# Varying a minibinder against a DUF4242 domain-containing protein

The target is a DUF4242 domain-containing protein from the Terrabacteria group.

Target sequence: MPSYLVETFLARGAAGERQAREQRASSAAEALTRAGTRVRFGGSIHLPEDEICFFTFEAPSGREAALVAQRADLEPLRVVEAVSSIETTACLADRKEHPR

Starting binder sequence: GPSEEEFQAAKKEIYKQVYALVENSTAPEEELIKKADEIAERVMKEKGLGELYDRLEAGEDLGPGFAFPAAAIERLVQLKLATQ

Every structure and outcome here reflects a computed view of the interface, and none comes from a laboratory measurement.

## 1. Tyrosine 15 to asparagine

In the binder's first helix, Tyr15 rests against target Phe9, Glu51, Ile52 and Leu77 and hydrogen-bonds to the Asp50 backbone. Replacing it with asparagine is predicted to weaken binding greatly. The mutant has no reliable placement on the target, perhaps because a short amide cannot fill the ring's space. The starting design remains the parent, the design on which the next mutant is built.

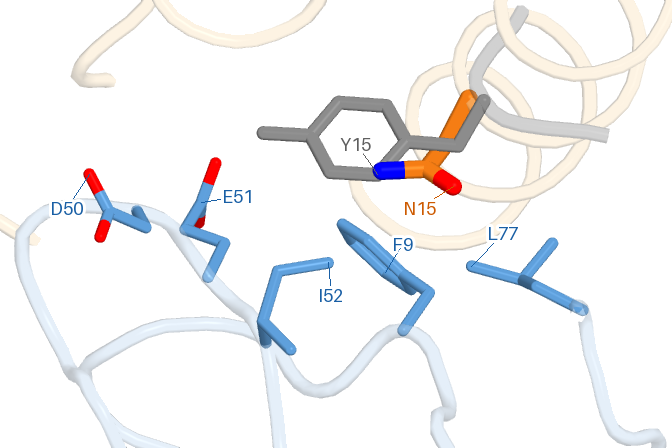
Binder tyrosine 15 (gray) to asparagine (orange), with target Phe9, Asp50, Glu51, Ile52 and Leu77 in blue. Here and below, any dashes link polar atoms that lie close in one sampled model; the description keeps to bonds found in a majority of the models.

## 2. Lysine 11 to threonine

Binder Lys11, a helical turn earlier, leans on target Phe9 and forms a salt bridge with Glu51. Threonine here is predicted to diminish binding. It still meets Phe9 but has no charge to pair with Glu51, which suggests that the salt bridge matters.

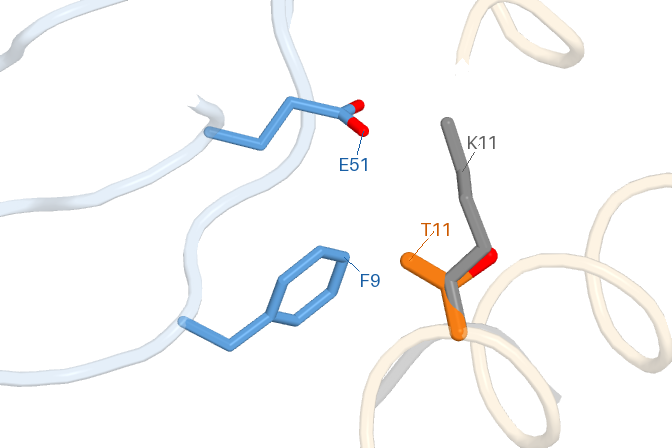
Lysine 11 to threonine, beside target Phe9 and Glu51.

## 3. Tyrosine 15 to methionine

Methionine takes the place of binder Tyr15, whose ring lies among target Phe9, Ile52 and Leu77. The replacement is predicted to diminish binding sharply, and no trustworthy bound arrangement emerges. Hydrophobic character alone seems a poor substitute for a rigid ring with a hydrogen-bonding tip.

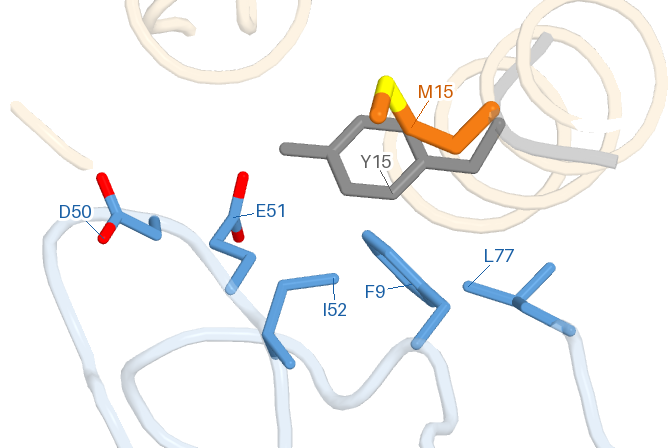
Tyrosine 15 to methionine, overlaid on the parent's pose, with target Phe9, Asp50, Ile52 and Leu77.

## 4. Glutamine 8 to asparagine

Binder Gln8, in the first helix, only grazes target Phe9, Ala11 and Glu51. Shortening it to asparagine is predicted to strengthen binding, and this mutant becomes the parent. Asn8 brushes Phe9 and Ala11, while binder Lys11 now settles against Glu51. The shorter side chain may leave Lys11 more room, though such small shifts offer no firm explanation.

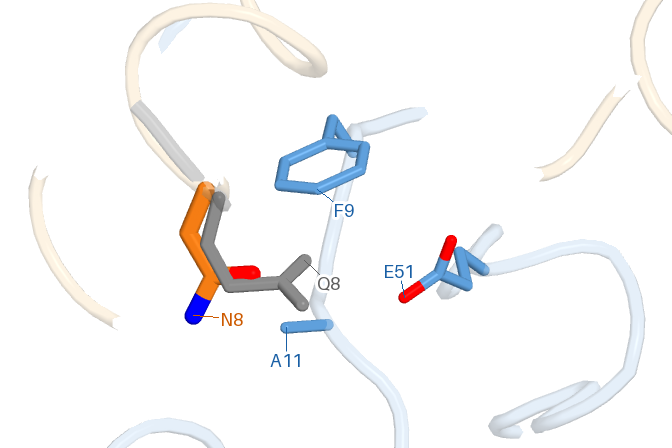
Glutamine 8 to asparagine, near target Phe9, Ala11 and Glu51.

## 5. Leucine 76 to alanine

In the binder's fourth helix, Leu76 contacts target Ile52. Trimming it to alanine leaves predicted binding about the same, so the parent stays. Ala76 makes no lasting target contact, and binder Tyr15 loses touch with target Glu51. Leu76 apparently contributes little to this interface.

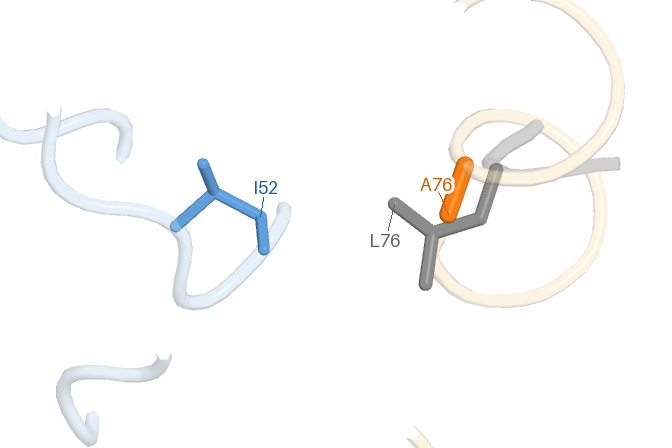
Leucine 76 to alanine, beside target Ile52.

## 6. Lysine 12 to isoleucine

Binder Lys12 extends from the first helix along target Phe9 to a salt bridge with Glu75. Isoleucine is predicted to weaken binding. It keeps only the Phe9 contact, so the likely cost is a lost charge pair with nothing gained in return.

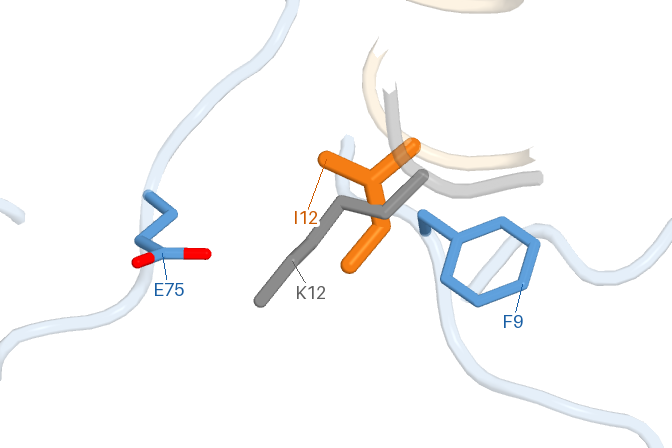
Lysine 12 to isoleucine, with target Phe9 and Glu75.

## 7. Tyrosine 15 to arginine

Arginine replaces binder Tyr15, which spans target Phe9, Glu51, Ile52 and Leu77 and bonds to the Asp50 backbone. Binding is predicted to weaken severely. Arg15 retains the backbone bond and reaches Ile52 and Leu77, but misses Phe9 and Glu51. Neighboring contacts shift too, with binder Tyr19 and Leu76 leaving Ile52. The hydrogen bond appears insufficient, and a charged group probably suits this hydrophobic patch poorly.

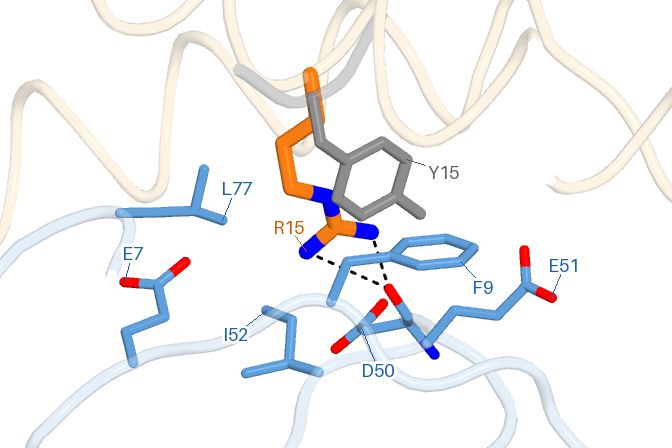
Tyrosine 15 to arginine, among target Phe9, Asp50, Glu51, Ile52 and Leu77.

## 8. Tyrosine 19 to tryptophan

Farther along the first helix, binder Tyr19 hydrogen-bonds to target Glu7 and nestles against it, Ile52, Leu77 and Arg78, all in strands. Tryptophan is predicted to diminish binding drastically. The mutant cannot be positioned with confidence; plausibly the larger ring fits badly and cannot reproduce the hydroxyl's bond.

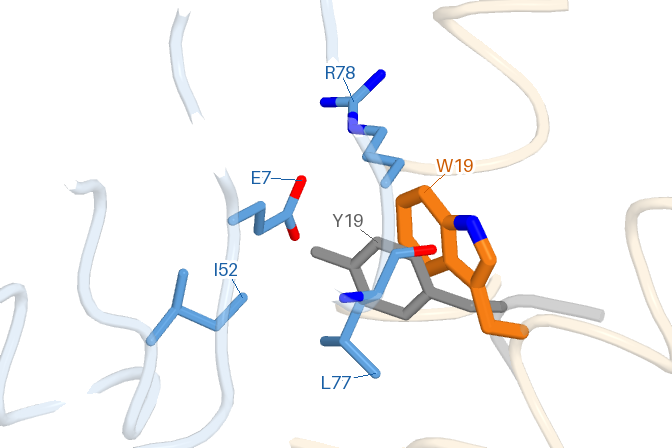
Tyrosine 19 to tryptophan, with target Glu7, Ile52, Leu77 and Arg78.

## 9. Alanine 72 to tyrosine

Binder Ala72, in the fourth helix, sits against Asp50 in a target loop. With tyrosine here, predicted binding is essentially unchanged, and the replacement is not kept. Tyr72 hydrogen-bonds to Glu51 and the Asp50 backbone, and binder Leu79 now meets Asp50. These gains may be offset by lost packing, that of binder Lys11 against Glu51 and binder Leu76 against target Ile52.

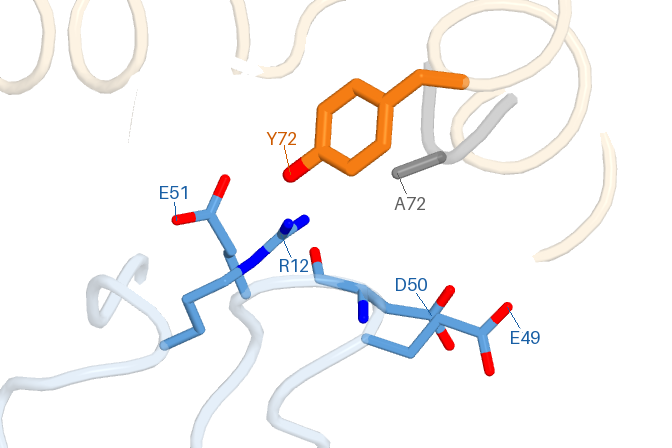
Alanine 72 to tyrosine, near target Arg12, Glu49, Asp50 and Glu51.

## 10. Lysine 12 to phenylalanine

Phenylalanine replaces binder Lys12, the partner of target Phe9 and Glu75. Predicted binding holds steady, and the parent keeps lysine. The ring lies against Phe9, Glu75 and also Leu77, while binder Tyr19 slips off target Ile52. Reaching Leu77, which isoleucine does not do, may compensate for the missing salt bridge.

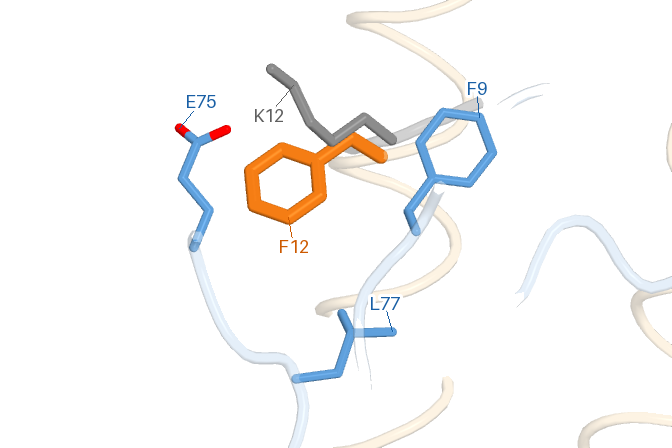
Lysine 12 to phenylalanine, with target Phe9, Glu75 and Leu77.

## 11. Lysine 12 to tyrosine

This mutant puts tyrosine where binder Lys12 meets target Phe9 and Glu75. It makes no appreciable difference to predicted binding and is not carried forward. Tyr12 covers the same residues as phenylalanine, supporting the idea that packing can stand in for the charge pair. Elsewhere, binder Arg75 gains a salt bridge to target Glu49, while binder Lys11 loses its packing against target Glu51.

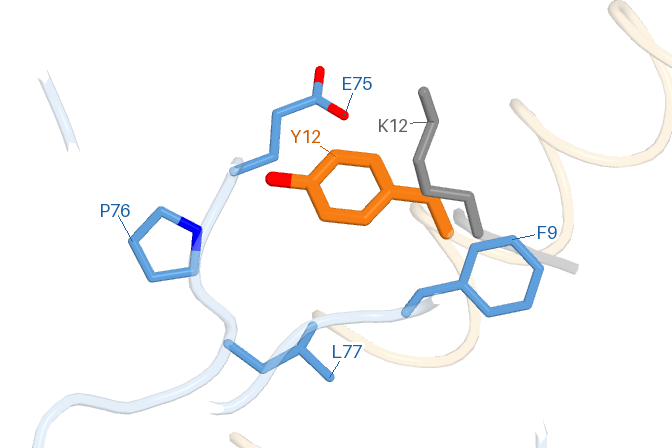
Lysine 12 to tyrosine, with target Phe9, Glu75, Pro76 and Leu77.

## 12. Lysine 12 to arginine

Binder Lys12, touching target Phe9 and paired with Glu75, becomes arginine. The mutant is predicted to bind about as well as the parent, which is retained. Arg12 preserves both interactions, lies along Glu75 and hydrogen-bonds to its backbone. The extra bond seems to add little once the charges are paired.

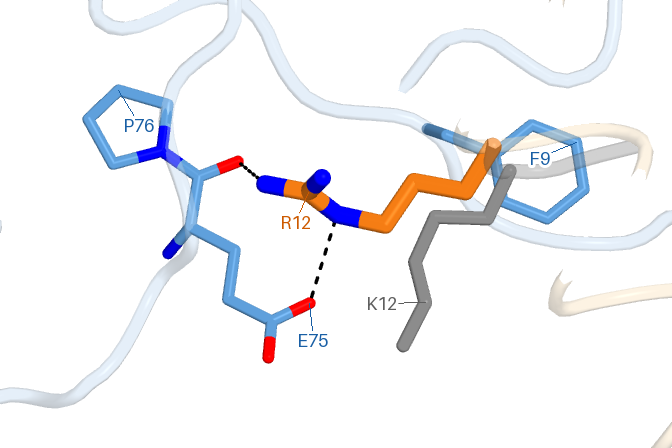
Lysine 12 to arginine, beside target Phe9, Glu75 and Pro76.

## 13. Tyrosine 19 to glutamate

Glutamate replaces binder Tyr19, which bonds to target Glu7 and contacts Ile52, Leu77 and Arg78. This is predicted to weaken binding greatly. Glu19 still touches Leu77 and Arg78 and forms a salt bridge with the latter, but it brings negative charge close to Glu7. Exchanging a hydrogen bond for repulsion probably outweighs the new pairing.

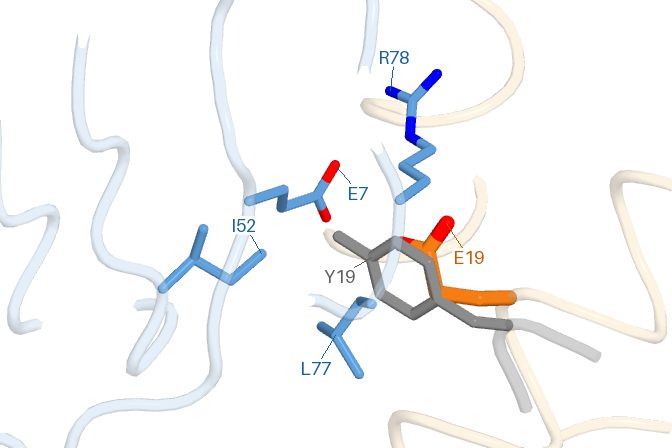
Tyrosine 19 to glutamate, with target Glu7, Ile52, Leu77 and Arg78.

## 14. Lysine 80 to leucine

Binder Lys80, in the fourth helix, lies against target Arg78, placing positive charges close together. Leucine is predicted to boost binding, and it joins Asn8 in the new parent. Leu80 hardly reaches Arg78, and binder Tyr19 loses contact with target Ile52. With packing reduced, the benefit most likely comes from relieving repulsion.

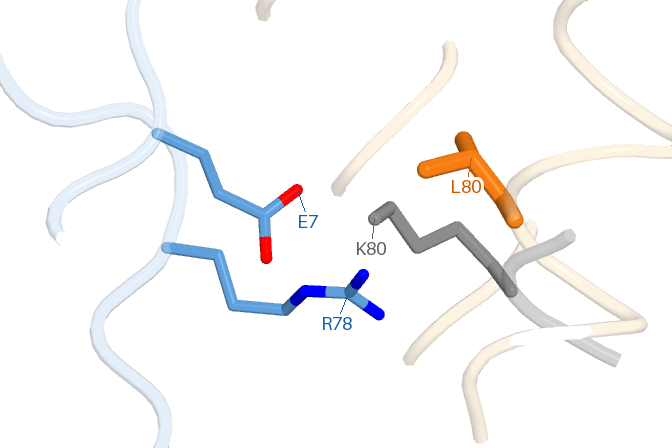
Lysine 80 to leucine, near target Glu7 and Arg78.

## 15. Asparagine 8 to isoleucine

Binder Asn8 skims target Phe9 and Ala11. Isoleucine leaves predicted binding much as it is, so asparagine stays. Ile8 rests on Ala11, while binder Lys12 comes near the like-charged target Arg21, and these effects may cancel. An amide does not appear necessary at position 8.

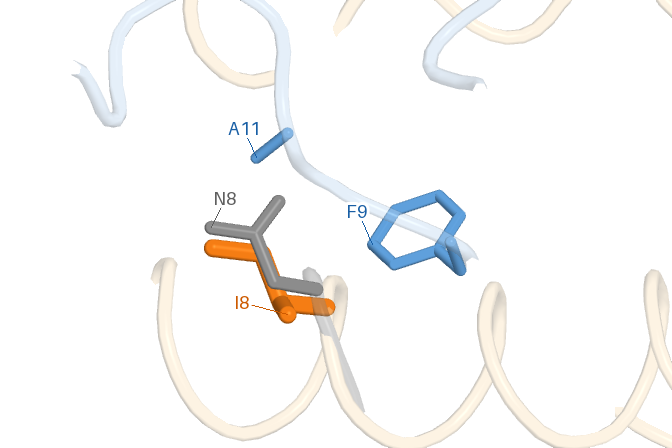
Asparagine 8 to isoleucine, beside target Phe9 and Ala11.

## 16. Tyrosine 15 to valine

Valine replaces binder Tyr15, with its bond to the target's Asp50 backbone and its contacts with Phe9, Glu51, Ile52 and Leu77. Binding is predicted to diminish. Val15 reaches only Phe9, though binder Asn8 now meets target Ala11 and binder Lys16 meets Leu77. These neighbors may soften the loss, but the harsher replacements at position 15 come from different parents, which limits the comparison.

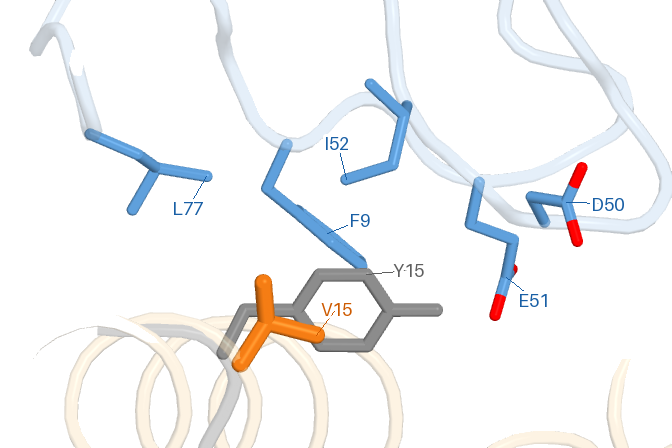
Tyrosine 15 to valine, among target Phe9, Asp50, Glu51, Ile52 and Leu77.

## 17. Lysine 12 to tryptophan

Tryptophan takes over from binder Lys12 beside target Phe9 and Glu75. The replacement is predicted to weaken binding. Trp12 touches both residues but has neither lysine's salt bridge nor the Leu77 contact of phenylalanine and tyrosine. As with isoleucine, lacking both is the likely problem.

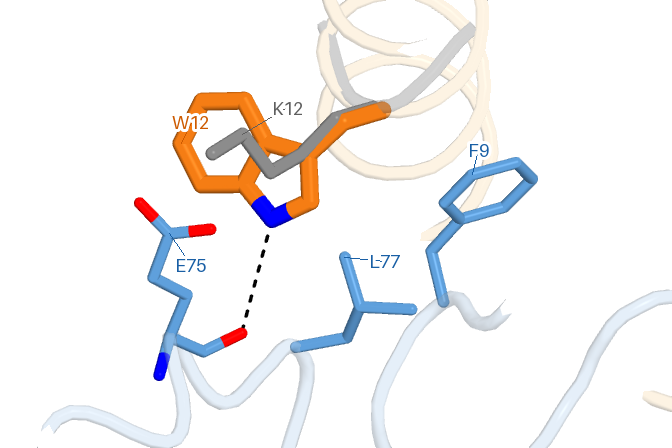
Lysine 12 to tryptophan, with the parent overlaid on the mutant's pose beside target Phe9, Glu75 and Leu77.

## 18. Tyrosine 19 to valine

In the current parent, binder Tyr19 bonds to target Glu7 and lies across it, Leu77 and Arg78. Valine is predicted to diminish binding steeply. It keeps Leu77 and Arg78 but falls short of Glu7. New contacts from binder Arg75 to the target's Glu49 backbone and from binder Leu80 to Arg78 do not make up the loss, suggesting that tyrosine's reach to Glu7 is central.

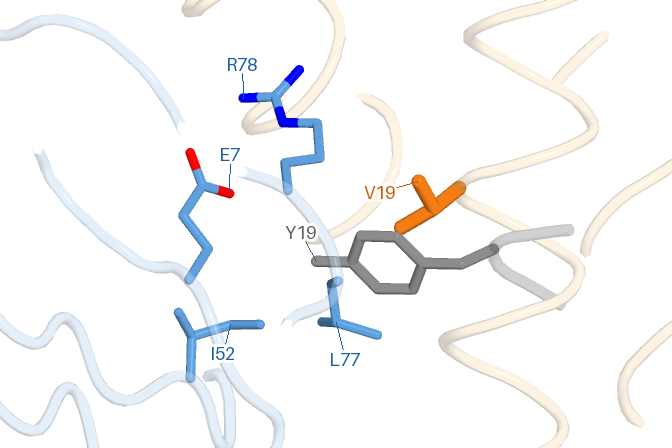
Tyrosine 19 to valine, with target Glu7, Ile52, Leu77 and Arg78.

## 19. Leucine 79 to tyrosine

Binder Leu79, in the fourth helix, makes only glancing contact with target Ile52. Tyrosine is predicted to strengthen binding and is kept. Tyr79 sits against Ile52 and hydrogen-bonds to target Glu7 and Arg78. A ring with a polar tip probably suits this spot, where hydrophobic surface borders charged side chains.

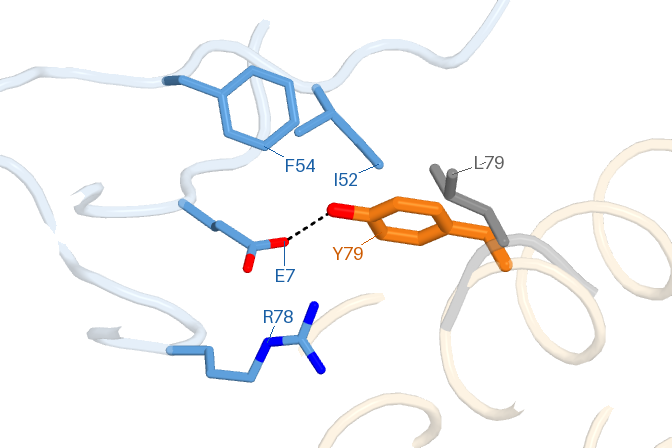
Leucine 79 to tyrosine, with target Glu7, Ile52, Phe54 and Arg78.

## What this target wants from a binder

The best design combines glutamine 8 to asparagine, lysine 80 to leucine and leucine 79 to tyrosine. Together they are predicted to boost binding greatly over the start, with a confidently modelled interface.

Final binder sequence: GPSEEEFNAAKKEIYKQVYALVENSTAPEEELIKKADEIAERVMKEKGLGELYDRLEAGEDLGPGFAFPAAAIERLVQYLLATQ

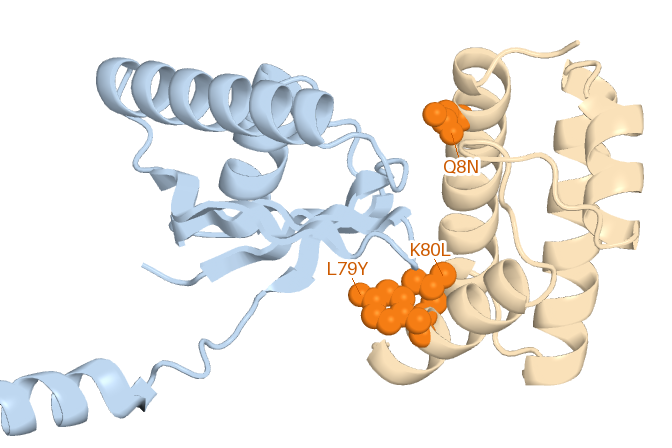
The final complex, with the target pale blue, the binder pale orange and the side chains that differ from the start as orange spheres.

The predictions favor tyrosines at binder positions 15 and 19 above all. Tyr15 covers target Phe9 and Leu77 and bonds to the Asp50 backbone, while Tyr19 covers target Leu77 and Arg78 and bonds to Glu7. Every alternative tried at either position is predicted to weaken binding.

Around these anchors, the predictions favor binder Lys11 opposite target Glu51, and lysine or arginine at position 12 opposite target Glu75. Phenylalanine or tyrosine serves about equally at 12, apparently by reaching target Leu77. Position 8 does better with asparagine than glutamine and tolerates isoleucine. In the fourth helix, tyrosine at 79 is favored for engaging target Glu7, Ile52 and Arg78, and uncharged leucine is preferred to lysine at 80. Binder Arg75 pairs with target Glu49 and Asp50, and binder Thr83 bonds to Arg78, though neither is tested by replacement.

The predictions argue against placing like charges beside target Glu7 or Arg78, giving up a salt bridge without compensating packing, and replacing either anchoring tyrosine.